The target is the PC4 (transcriptional coactivator p15) C-terminal domain-containing protein of *Methylobacterium*, with the sequence: MTDQIVGEVRKSARESIRLTLREKRGDVGLDLRIAAANGRGVMCETPKGLRVPVARISELIRALQEAQGMAGSNAQVARPSASGEDT

The starting binder is an antibody Fv, its heavy (HC) and light (LC) chains each numbered sequentially: VH: QVQLVQSGAEVKKPGSSVKVSCKASGGSIFDFGIGWVRQAPGQGLEWVGSVFLKFGTTNYARKFQGRVTITADKSSNIAYMELTSLRFEDTAVYYCARSMVLTQGDVTLYLNNVLDVWGQGTTVTVSS VL: QSALTQPPSASGSPGQSVTISCTGTYNDIGNGAPVSWYQQHAGKVPKLMIFEDSKRPSGVPDRFSGSKSGNTASLTVSGLQAEDEADYYCSSRSLLKPILVFGGGTKLTVL

Backbone model:
């Protein structure tokens, strides 16, 4: 079985979200899984994750884009006009 | 400015094995994938396999499964490709190449199909 | 084998534009798999010219451009120069096959 690591998104100092294309039972899926540094600093996969069928990836991207827009719109609306961020 | 320097040409008999080395400088082979591509005389490029030490992953083209072993040693910064049970059709130039890694902020992308730095090639000739 | 199909040759005169095609299956290109292009001068090592369909690495002139539609990727070389004479290979990631597959190559001749 051939795993193809696509990328990682840092979640915290010791954890990343790892994206891997992985075959199971003849079907290829996208695995989104927490990887965590062990005592030697090596990033190891944890049991925490989920699998997305390849056919659903574009739909997930669309949903994530909608969520991103909602989070940004909510943050902008909630930002006080006078609060200004200290630089 | 990663550079890859390969071992010298080899002449081998059918049925024997060859082990080609690929030494990296300007970066650690722990941090990027190393792919192996061959080119028979007058022919195109053919992917053989790859290794990525950071993730402990090794991948082989189905054609080579069972005859090829790809390894890497972090301390020497050298990757290796060993091909066994050599045949006349294994005569080719064997290249090692780095798989591109893009990092921006908290995101790292491993572009496994993108070979951006190439070694000079190692000619392997299989003849009786 | 599910090799990517390229024309064996292409040609153009200096200053003209030439487009090299690379056709695969749905599983090789049509599903959105990113395509790369490599240039190889005679006796030299391959050089990455285009990745992720249309992106240029640093140092590659903008007269090299890439595009993709359906099952076909294209490399366009505009303002053709003598040094563009080389072999050109496309590559992609296949979901059903080895991680990386190459096209058969196109010999570009500058007339």
């Amino acid at each position: 079985m051939t795993d193809q690591i696509v990328g990682e998104v840092r979640k915290s100092a010791r954890e990343s979200i790892r994206l891997t294309l992985r075959e199971k039972r003849g079907d290829v899926g996208l695995d989104l899984r927490i990887a965590a540094a062990n005592g030697r600093g090596v990033m190891c996969e944890t049991p925490k994750g989920l699998r997305v069928p390849v056919a659903r990836i574009s739909e997930l991207i669309r949903a994530l884009q909608e969520a991103q827009g909602m989070a940004g719109s909510n943050a902008q609306v909630a930002r006080p006009s006078a609060s200004g961020e200290d630089t | 400015q990663v550079q890859l320097v390969q071992s010298g040409a080899e002449v081998k008999k059918p049925g024997s094995s060859v082990k080609v080395s690929c030494k990296a400088s300007g970066g650690s082979i722990f941090d990027f994938g190393i792919g192996w591509v061959r080119q028979a005389p007058g022919q195109g490029l053919e992917w053989v396999g790859s290794v990525f030490l950071k993730f402990g992953t090794t991948n082989y083209a189905r054609k080579f499964q069972g005859r090829v072993t790809i390894t890497a040693d972090k301390s020497s910064n050298i990757a290796y490709m060993e091909l066994t049970s050599l045949r006349f059709e294994d005569t080719a130039v064997y290249y090692c190449a780095r798989s591109m890694v893009l990092t921006q902020g908290d995101v790292t992308l491993y572009l496994n199909n993108v070979l951006d730095v190439w070694g000079q090639g190692t000619t392997v000739t299989v003849s009786s | 084998q599910s090799a990517l199909t390229q024309p064996p040759s292409a040609s153009g005169s200096p200053g003209q534009s030439v487009t090299i095609s690379c056709t695969g299956t749905y599983n090789d290109i049509g599903n959105g798999a990113p395509v790369s292009w490599y240039q190889q001068h005679a006796g030299k090592v391959p050089k990455l010219m285009i990745f992720e369909d249309s992106k240029r690495p640093s140092g590659v002139p903008d007269r090299f451009s890439g595009s993709k539609s359906g099952n076909t990727a294209s490399l366009t070389v505009s303002g053709l120069q003598a040094e563009d004479e080389a072999d050109y290979y496309c590559s992609s990631r296949s979901l059903l096959k080895p991680i990386l597959v190459f096209g058969g190559g196109t010999k570009l001749t500058v007339l």

The site centres on the target's N-terminal strand. CDR-H3 runs alongside it, with HC Asp106, Thr108 and Tyr110 pairing backbone to backbone with target Arg10, Glu8 and Val6. HC Phe55 rests on target Ile5 and Arg18, and LC Arg93 hydrogen-bonds to target Gln4.

All structures and effects on binding described here come from computation, not experiment. Each mutant is compared with the working design, initially the starting Fv, and its substitutions are kept only if predicted binding improves.

## Mutant 1

If HC F32Y + L53Q + T58I + LC P34S is applied, binding is predicted to stay flat. None of these positions makes a lasting target contact before or after. Elsewhere, LC Arg93 loses its hydrogen bond to target Gln4 while the LC Leu95 backbone gains one.

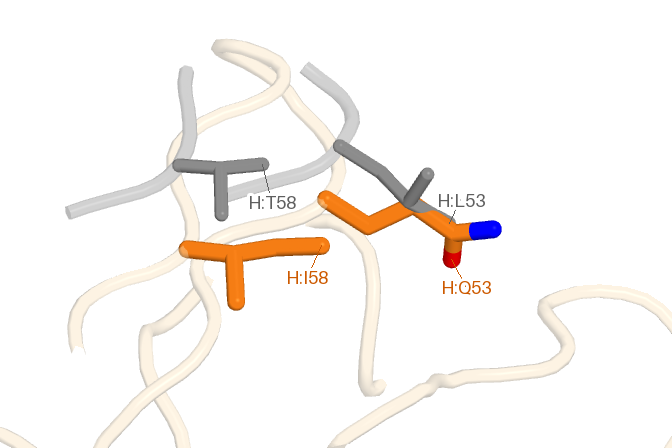
HC T58I and L53Q, with old side chains gray and new ones orange; target residues, blue in these close-ups, are too distant to appear. The close-ups each come from a single predicted structure, whose polar contacts are dashed; the discussion ignores those that don't recur across predictions.

## Mutant 2

In the presence of HC F55V + T108H + L109V + N112I, predicted binding appears greatly diminished. HC Val55 still meets target Ile5 but no longer reaches Arg18, and HC Ile112 lacks the amide that bonded to the Ile5 backbone. The binder shifts, and the lost aromatic surface may be partly responsible.

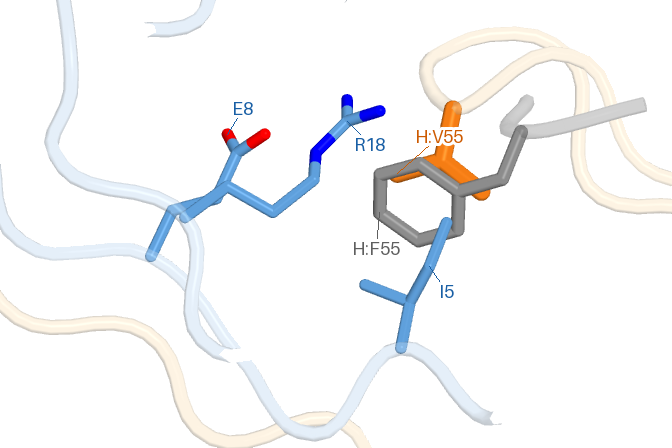
HC F55V with target Ile5, Glu8 and Arg18.

## Mutant 3

Introduced into the working design, HC N59L + G105M + L109F + LC I99Y produces a large predicted loss in binding. Only HC Asn59, against target Thr2, had a firm contact to lose. The mutant cannot be placed reliably on the target, and the old contacts do not explain so large an effect.

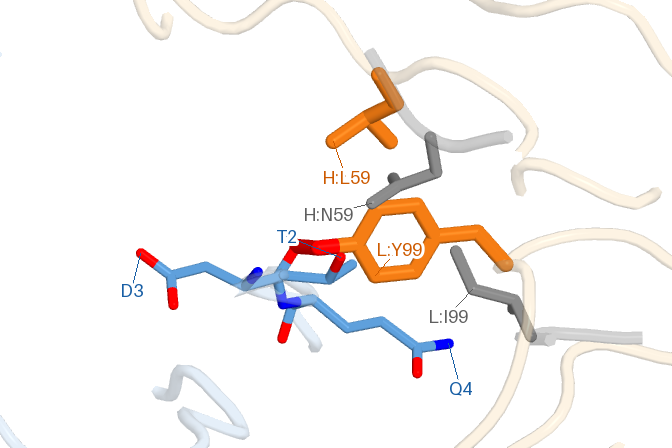
HC N59L and LC I99Y with target Thr2, Asp3 and Gln4.

## Mutant 4

If HC T57E + D106N + N112P + LC S94D is applied, binding is expected to stay about level. HC Asn106 replaces the salt bridge to target Arg10 with a hydrogen bond and keeps the backbone pairing, suggesting that the charge is dispensable. In a shifted pose, HC Pro112 gives up the bond to target Ile5, which HC Glu57 only grazes.

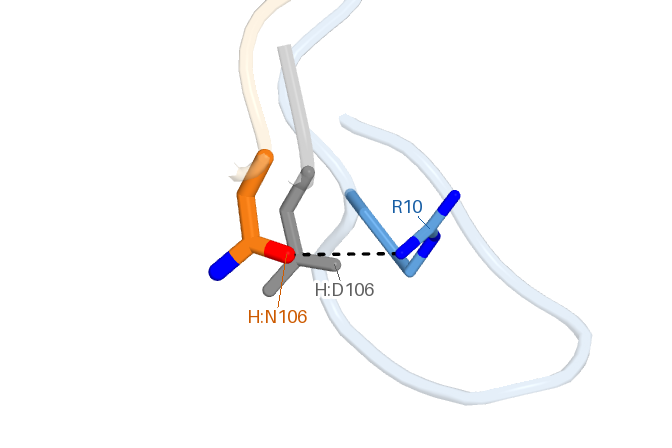
HC D106N with target Arg10.

## Mutant 5

With HC N59F + V107L + T108S + LC I99T present, modelled binding appears diminished. HC Leu107 merely brushes target Val9, where valine sat snugly, although HC Ser108 retains the backbone bond to Glu8. The binder moves, and HC Tyr110 loses its Val6 packing and its hydrogen bond to Glu8. Removing two β-branched residues, which favor an extended backbone, may loosen the paired strand.

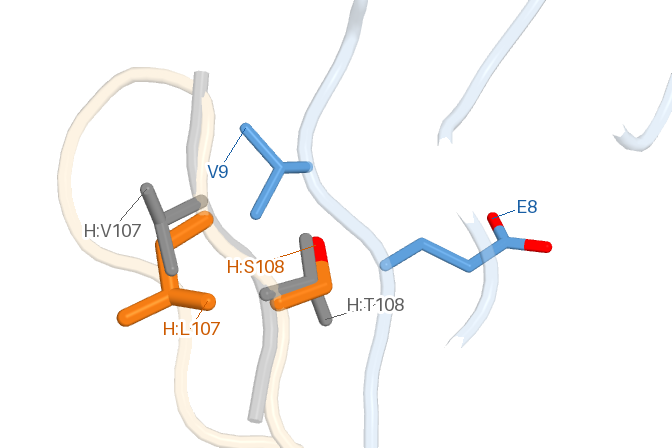
HC T108S and V107L with target Glu8 and Val9.

## Mutant 6

In the working design, HC K54T + N59R + V107R + T108K produces a steep predicted loss in binding. No dependable model of the complex emerges. Long cationic side chains replace the compact residues facing target Glu8 and Val9, plausibly spoiling the fit and repelling nearby Arg10.

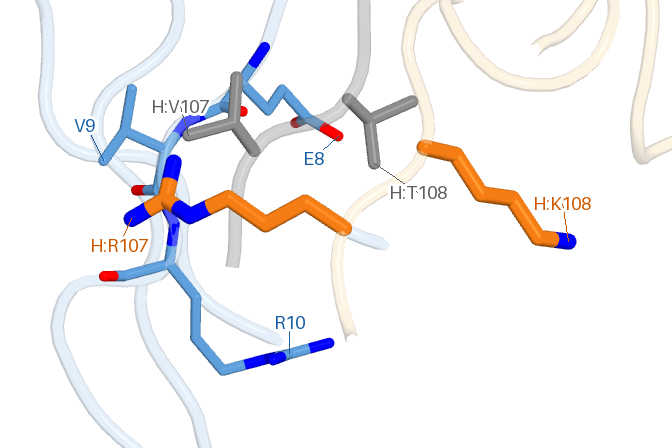
HC T108K and V107R overlaid on the earlier pose, with target Glu8, Val9 and Arg10.

## Mutant 7

If HC F55I + T108N + L109V + Y110P is applied, binding is predicted to fall sharply. The mutant's position on the target is uncertain. HC Tyr110 covered target Ile5 through Glu8, and proline has neither its aromatic surface nor a backbone NH for strand pairing, making it a likely contributor.

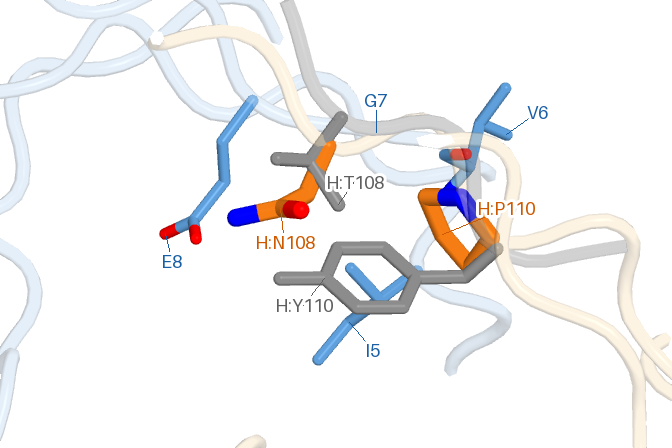
HC Y110P and T108N overlaid on the earlier pose, with target Ile5 through Glu8.

## Mutant 8

In the presence of HC T57E + D106N + LC R93F + P98I, predicted binding appears enhanced. LC Phe93 trades a hydrogen bond to target Gln4 for packing against Gln4 and Leu21. LC Ile98 reaches target Thr2, Gln4 and Val28, where proline made no lasting contact. HC Glu57 now bonds to the target Ile5 backbone, while HC Asn106 holds Arg10.

Both HC substitutions also occur in mutant 4 without a net gain, which points to the new nonpolar LC contacts, though it does not isolate them. This mutant becomes the working design.

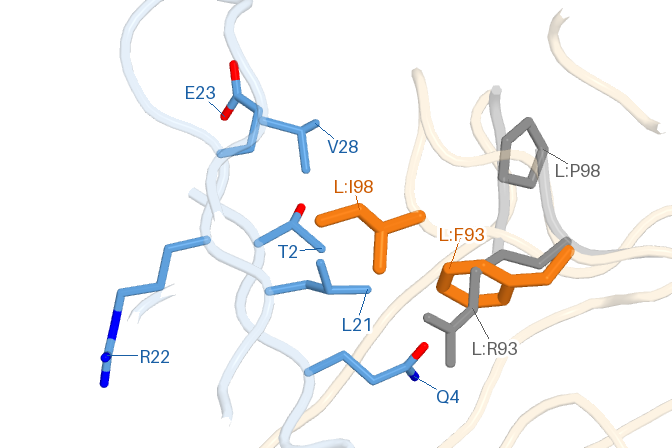
LC P98I and R93F, the old binder overlaid on the new pose, with target Thr2, Gln4, Leu21 and Val28.

## Mutant 9

Introduced into this new working design, HC N106K + Y110F + N112S + LC L95Y produces a large predicted loss in binding. HC Lys106 puts a positive charge beside target Arg10. HC Phe110 preserves the packing but lacks the hydroxyl that bonded to Glu8, and HC Ser112 drops the bond to Ile5. Repulsion and the missing hydroxyl are both plausible causes.

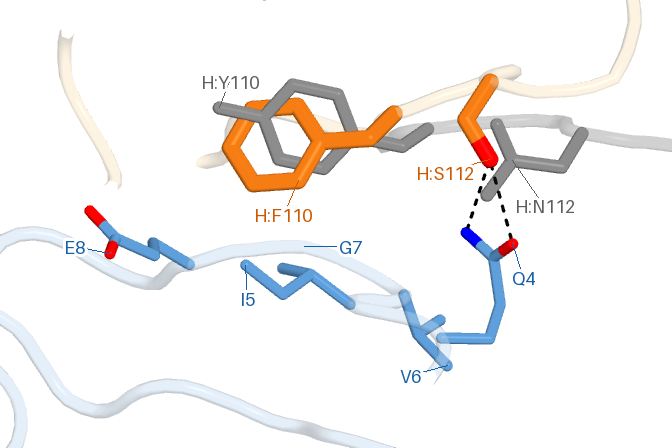
HC Y110F and N112S with target Gln4 through Glu8.

## Mutant 10

If HC F30N + N112G + LC L95Y + L96S is applied, binding is predicted to go up. LC Tyr95 lies against target Leu21, as leucine did, LC Ser96 still only skims Val28, and HC position 30 remains out of contact. HC Gly112 surrenders the bond to target Ile5, while HC Phe52 newly packs against that residue. Glycine may allow the loops to settle closer, but the contacts identify no single cause. All four substitutions are carried forward.

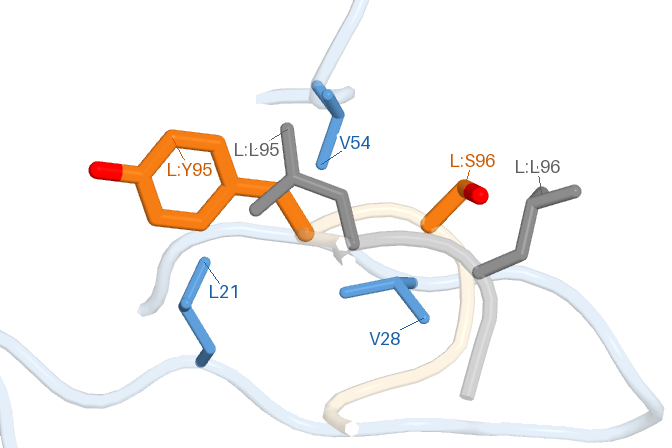
LC L95Y and L96S with target Leu21, Val28 and Val54.

## Mutant 11

In the presence of HC S99G + N113H + LC S94D + I99V, predicted binding appears essentially unaffected. These positions stay clear of the target, apart from a glancing contact between HC His113 and target Gln4. The working design stands.

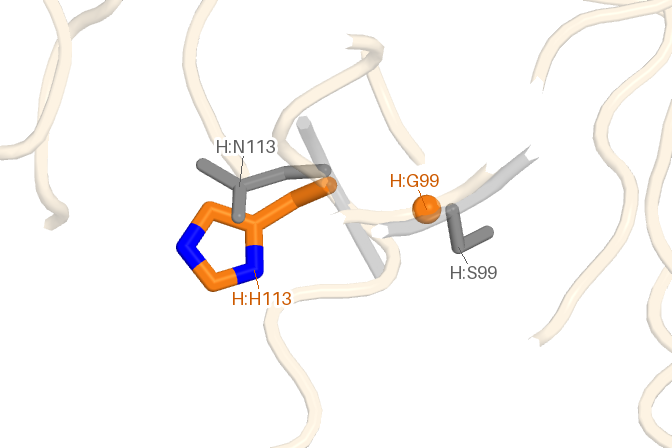
HC N113H and S99G, with no target residue near enough to draw.

## Mutant 12

Added to the working design, HC F52I + N59D + G112R + LC F93L produces a loss in modelled binding. Both aliphatic replacements lose contact, HC Ile52 with target Ile5 and LC Leu93 with Gln4 and Leu21. HC Asp59 keeps asparagine's hydrogen bond to Gln4 but not that to the Asp3 backbone, probably for want of a donor group. HC Arg112 bonds to the Ile5 backbone, yet the pose shifts and HC Tyr110 releases Glu8's hydrogen bond.

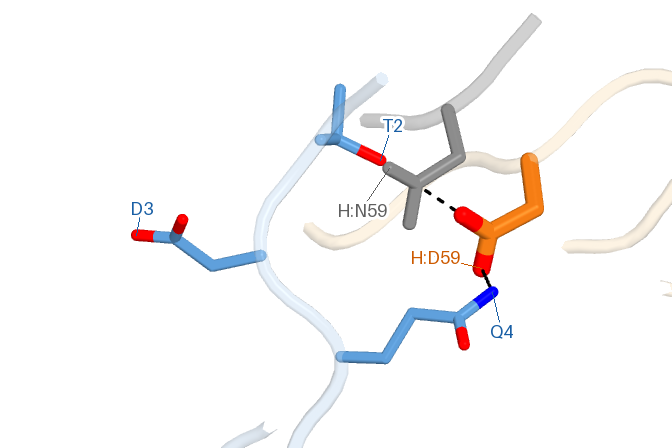
HC N59D with target Thr2, Asp3 and Gln4.

## Mutant 13

If HC V107M + Y110V + LC Y95V + S96Y is applied, binding is expected to drop steeply. HC Val110 keeps the backbone pairing but no longer covers target Gly7 or Glu8. HC Met107 loosens from Val9 and LC Val95 leaves Leu21, as the binder shifts. New packing of LC Tyr96 on target Val28 apparently cannot compensate.

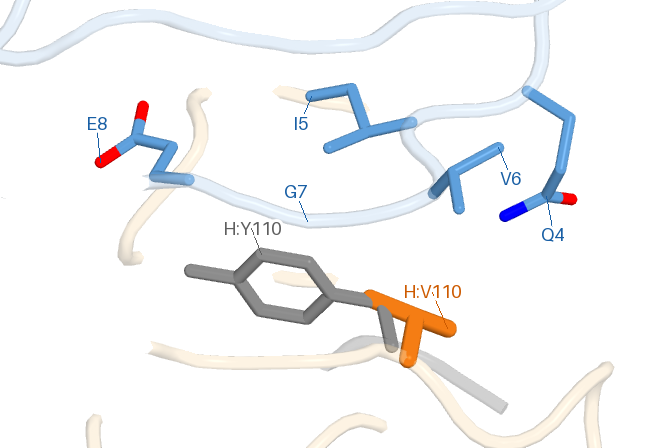
HC Y110V with target Gln4 through Glu8.

## Mutant 14

With HC N59K + T108I + Y110S + LC K97Y present, predicted binding appears greatly diminished. The complex cannot be modelled with confidence. Serine is probably too small to replace HC Tyr110 along the target strand, and lysine is unlikely to reproduce the bonds from HC Asn59 to target Asp3 and Gln4.

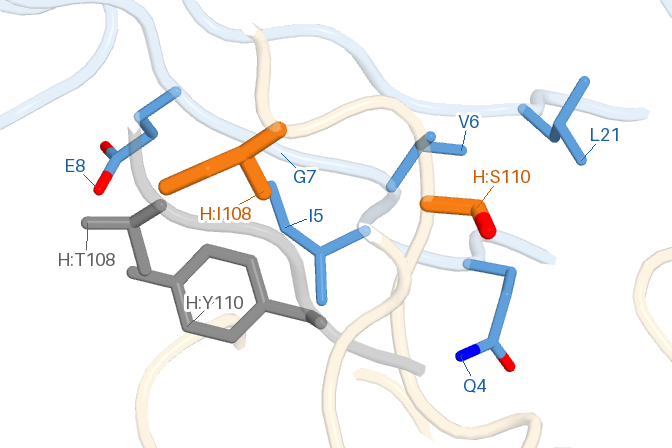
HC Y110S and T108I overlaid on the earlier pose, with target Gln4 through Glu8 and Leu21.

## Mutant 15

Introduced into the working design, HC E57T + N106A + V107Y + G112Q produces a large predicted loss in binding. No reliable pose is found. The substitutions remove side chains that engaged target Asp3 through Ile5 and Arg10, and place a bulky ring opposite Val9, so both ends of the strand may be affected.

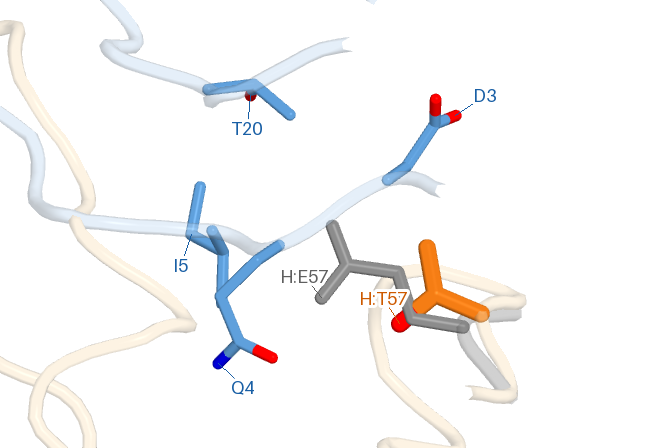
HC E57T overlaid on the earlier pose, with target Asp3, Gln4, Ile5 and Thr20.

## Mutant 16

If HC F55I + E57T + N106Y + L109V is applied, binding is predicted to go down sharply. HC Ile55 bonds to target Arg18 through its backbone but no longer packs against it. HC Thr57 retains only Ile5 packing, while HC Tyr106 still holds Arg10. HC Phe52 also leaves Ile5 and HC Asn59 loses its Gln4 bond, suggesting that the CDR-H2 contacts support one another.

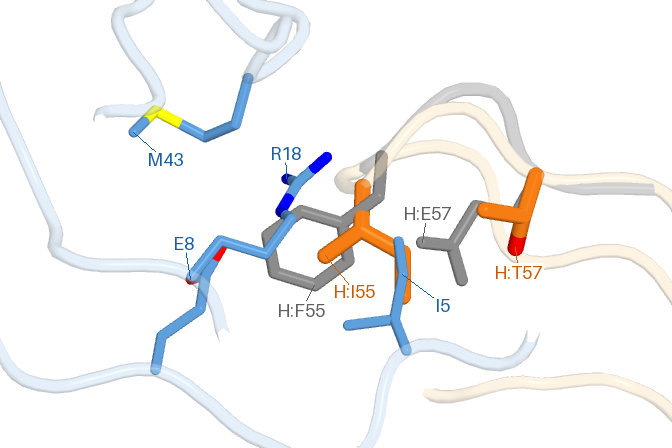
HC F55I and E57T, the old binder overlaid on the new pose, with target Ile5, Glu8, Arg18 and Met43.

## Mutant 17

In the presence of HC N59G + V107E + T108S + L109I, predicted binding appears greatly diminished. The binder's placement is again uncertain. Glycine removes the HC Asn59 amide that bonded to target Asp3 and Gln4, and glutamate sets a charge opposite nonpolar Val9, and either could contribute.

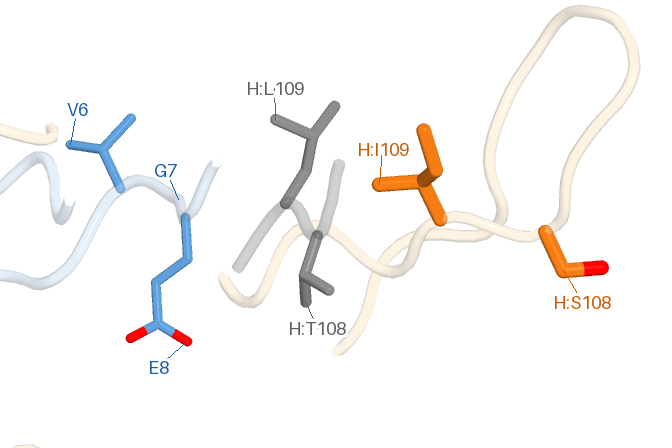
HC L109I and T108S overlaid on the earlier pose, with target Val6, Gly7 and Glu8.

## What the predictions favor

The best design is mutant 10, which carries HC F30N + T57E + D106N + N112G + LC R93F + L95Y + L96S + P98I. Its interface is confidently modelled, and it is predicted to bind far better than the starting Fv.

Its sequence is: VH: QVQLVQSGAEVKKPGSSVKVSCKASGGSINDFGIGWVRQAPGQGLEWVGSVFLKFGETNYARKFQGRVTITADKSSNIAYMELTSLRFEDTAVYYCARSMVLTQGNVTLYLGNVLDVWGQGTTVTVSS VL: QSALTQPPSASGSPGQSVTISCTGTYNDIGNGAPVSWYQQHAGKVPKLMIFEDSKRPSGVPDRFSGSKSGNTASLTVSGLQAEDEADYYCSSFSYSKIILVFGGGTKLTVL

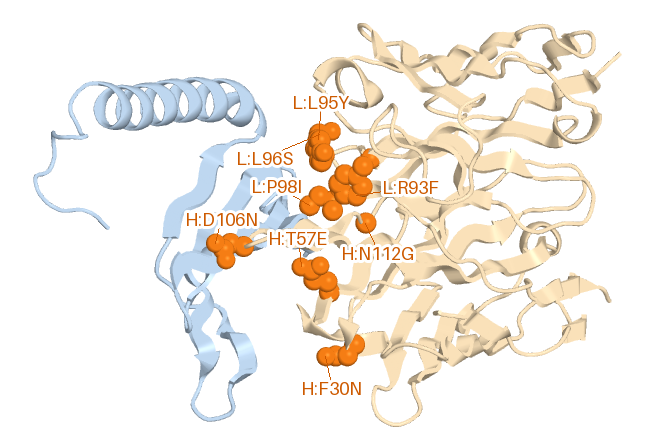
The final complex, target pale blue and binder pale orange, with side chains that differ from the start as orange spheres.

The predictions favor a binder that pairs with the target's N-terminal strand and covers the side chains around it. In CDR-H3, this means tyrosine at HC 110 for both ring and hydroxyl, compact β-branched residues at 107 and 108, and asparagine or aspartate at 106 facing target Arg10. Every mutant altering HC 107 through 110 fares worse, even at the lightly engaged Leu109, although substitutions always come in groups. The side-chain hydrogen bond from HC 112 appears dispensable.

In CDR-H2, aromatic rings at HC 52 and 55 suit target Ile5, the latter also covering Arg18, while Glu57 and Asn59 supply hydrogen bonds along target Asp3 through Ile5. In CDR-L3, large hydrophobic or aromatic side chains at LC 93, 95 and 98 suit the patch formed by target Gln4, Leu21 and Val28. The models argue against positive charge near target Arg10, proline or bulkier replacements within the paired strand, loss of the HC Asn59 amide, and shrinking the aromatic residues that cover the site.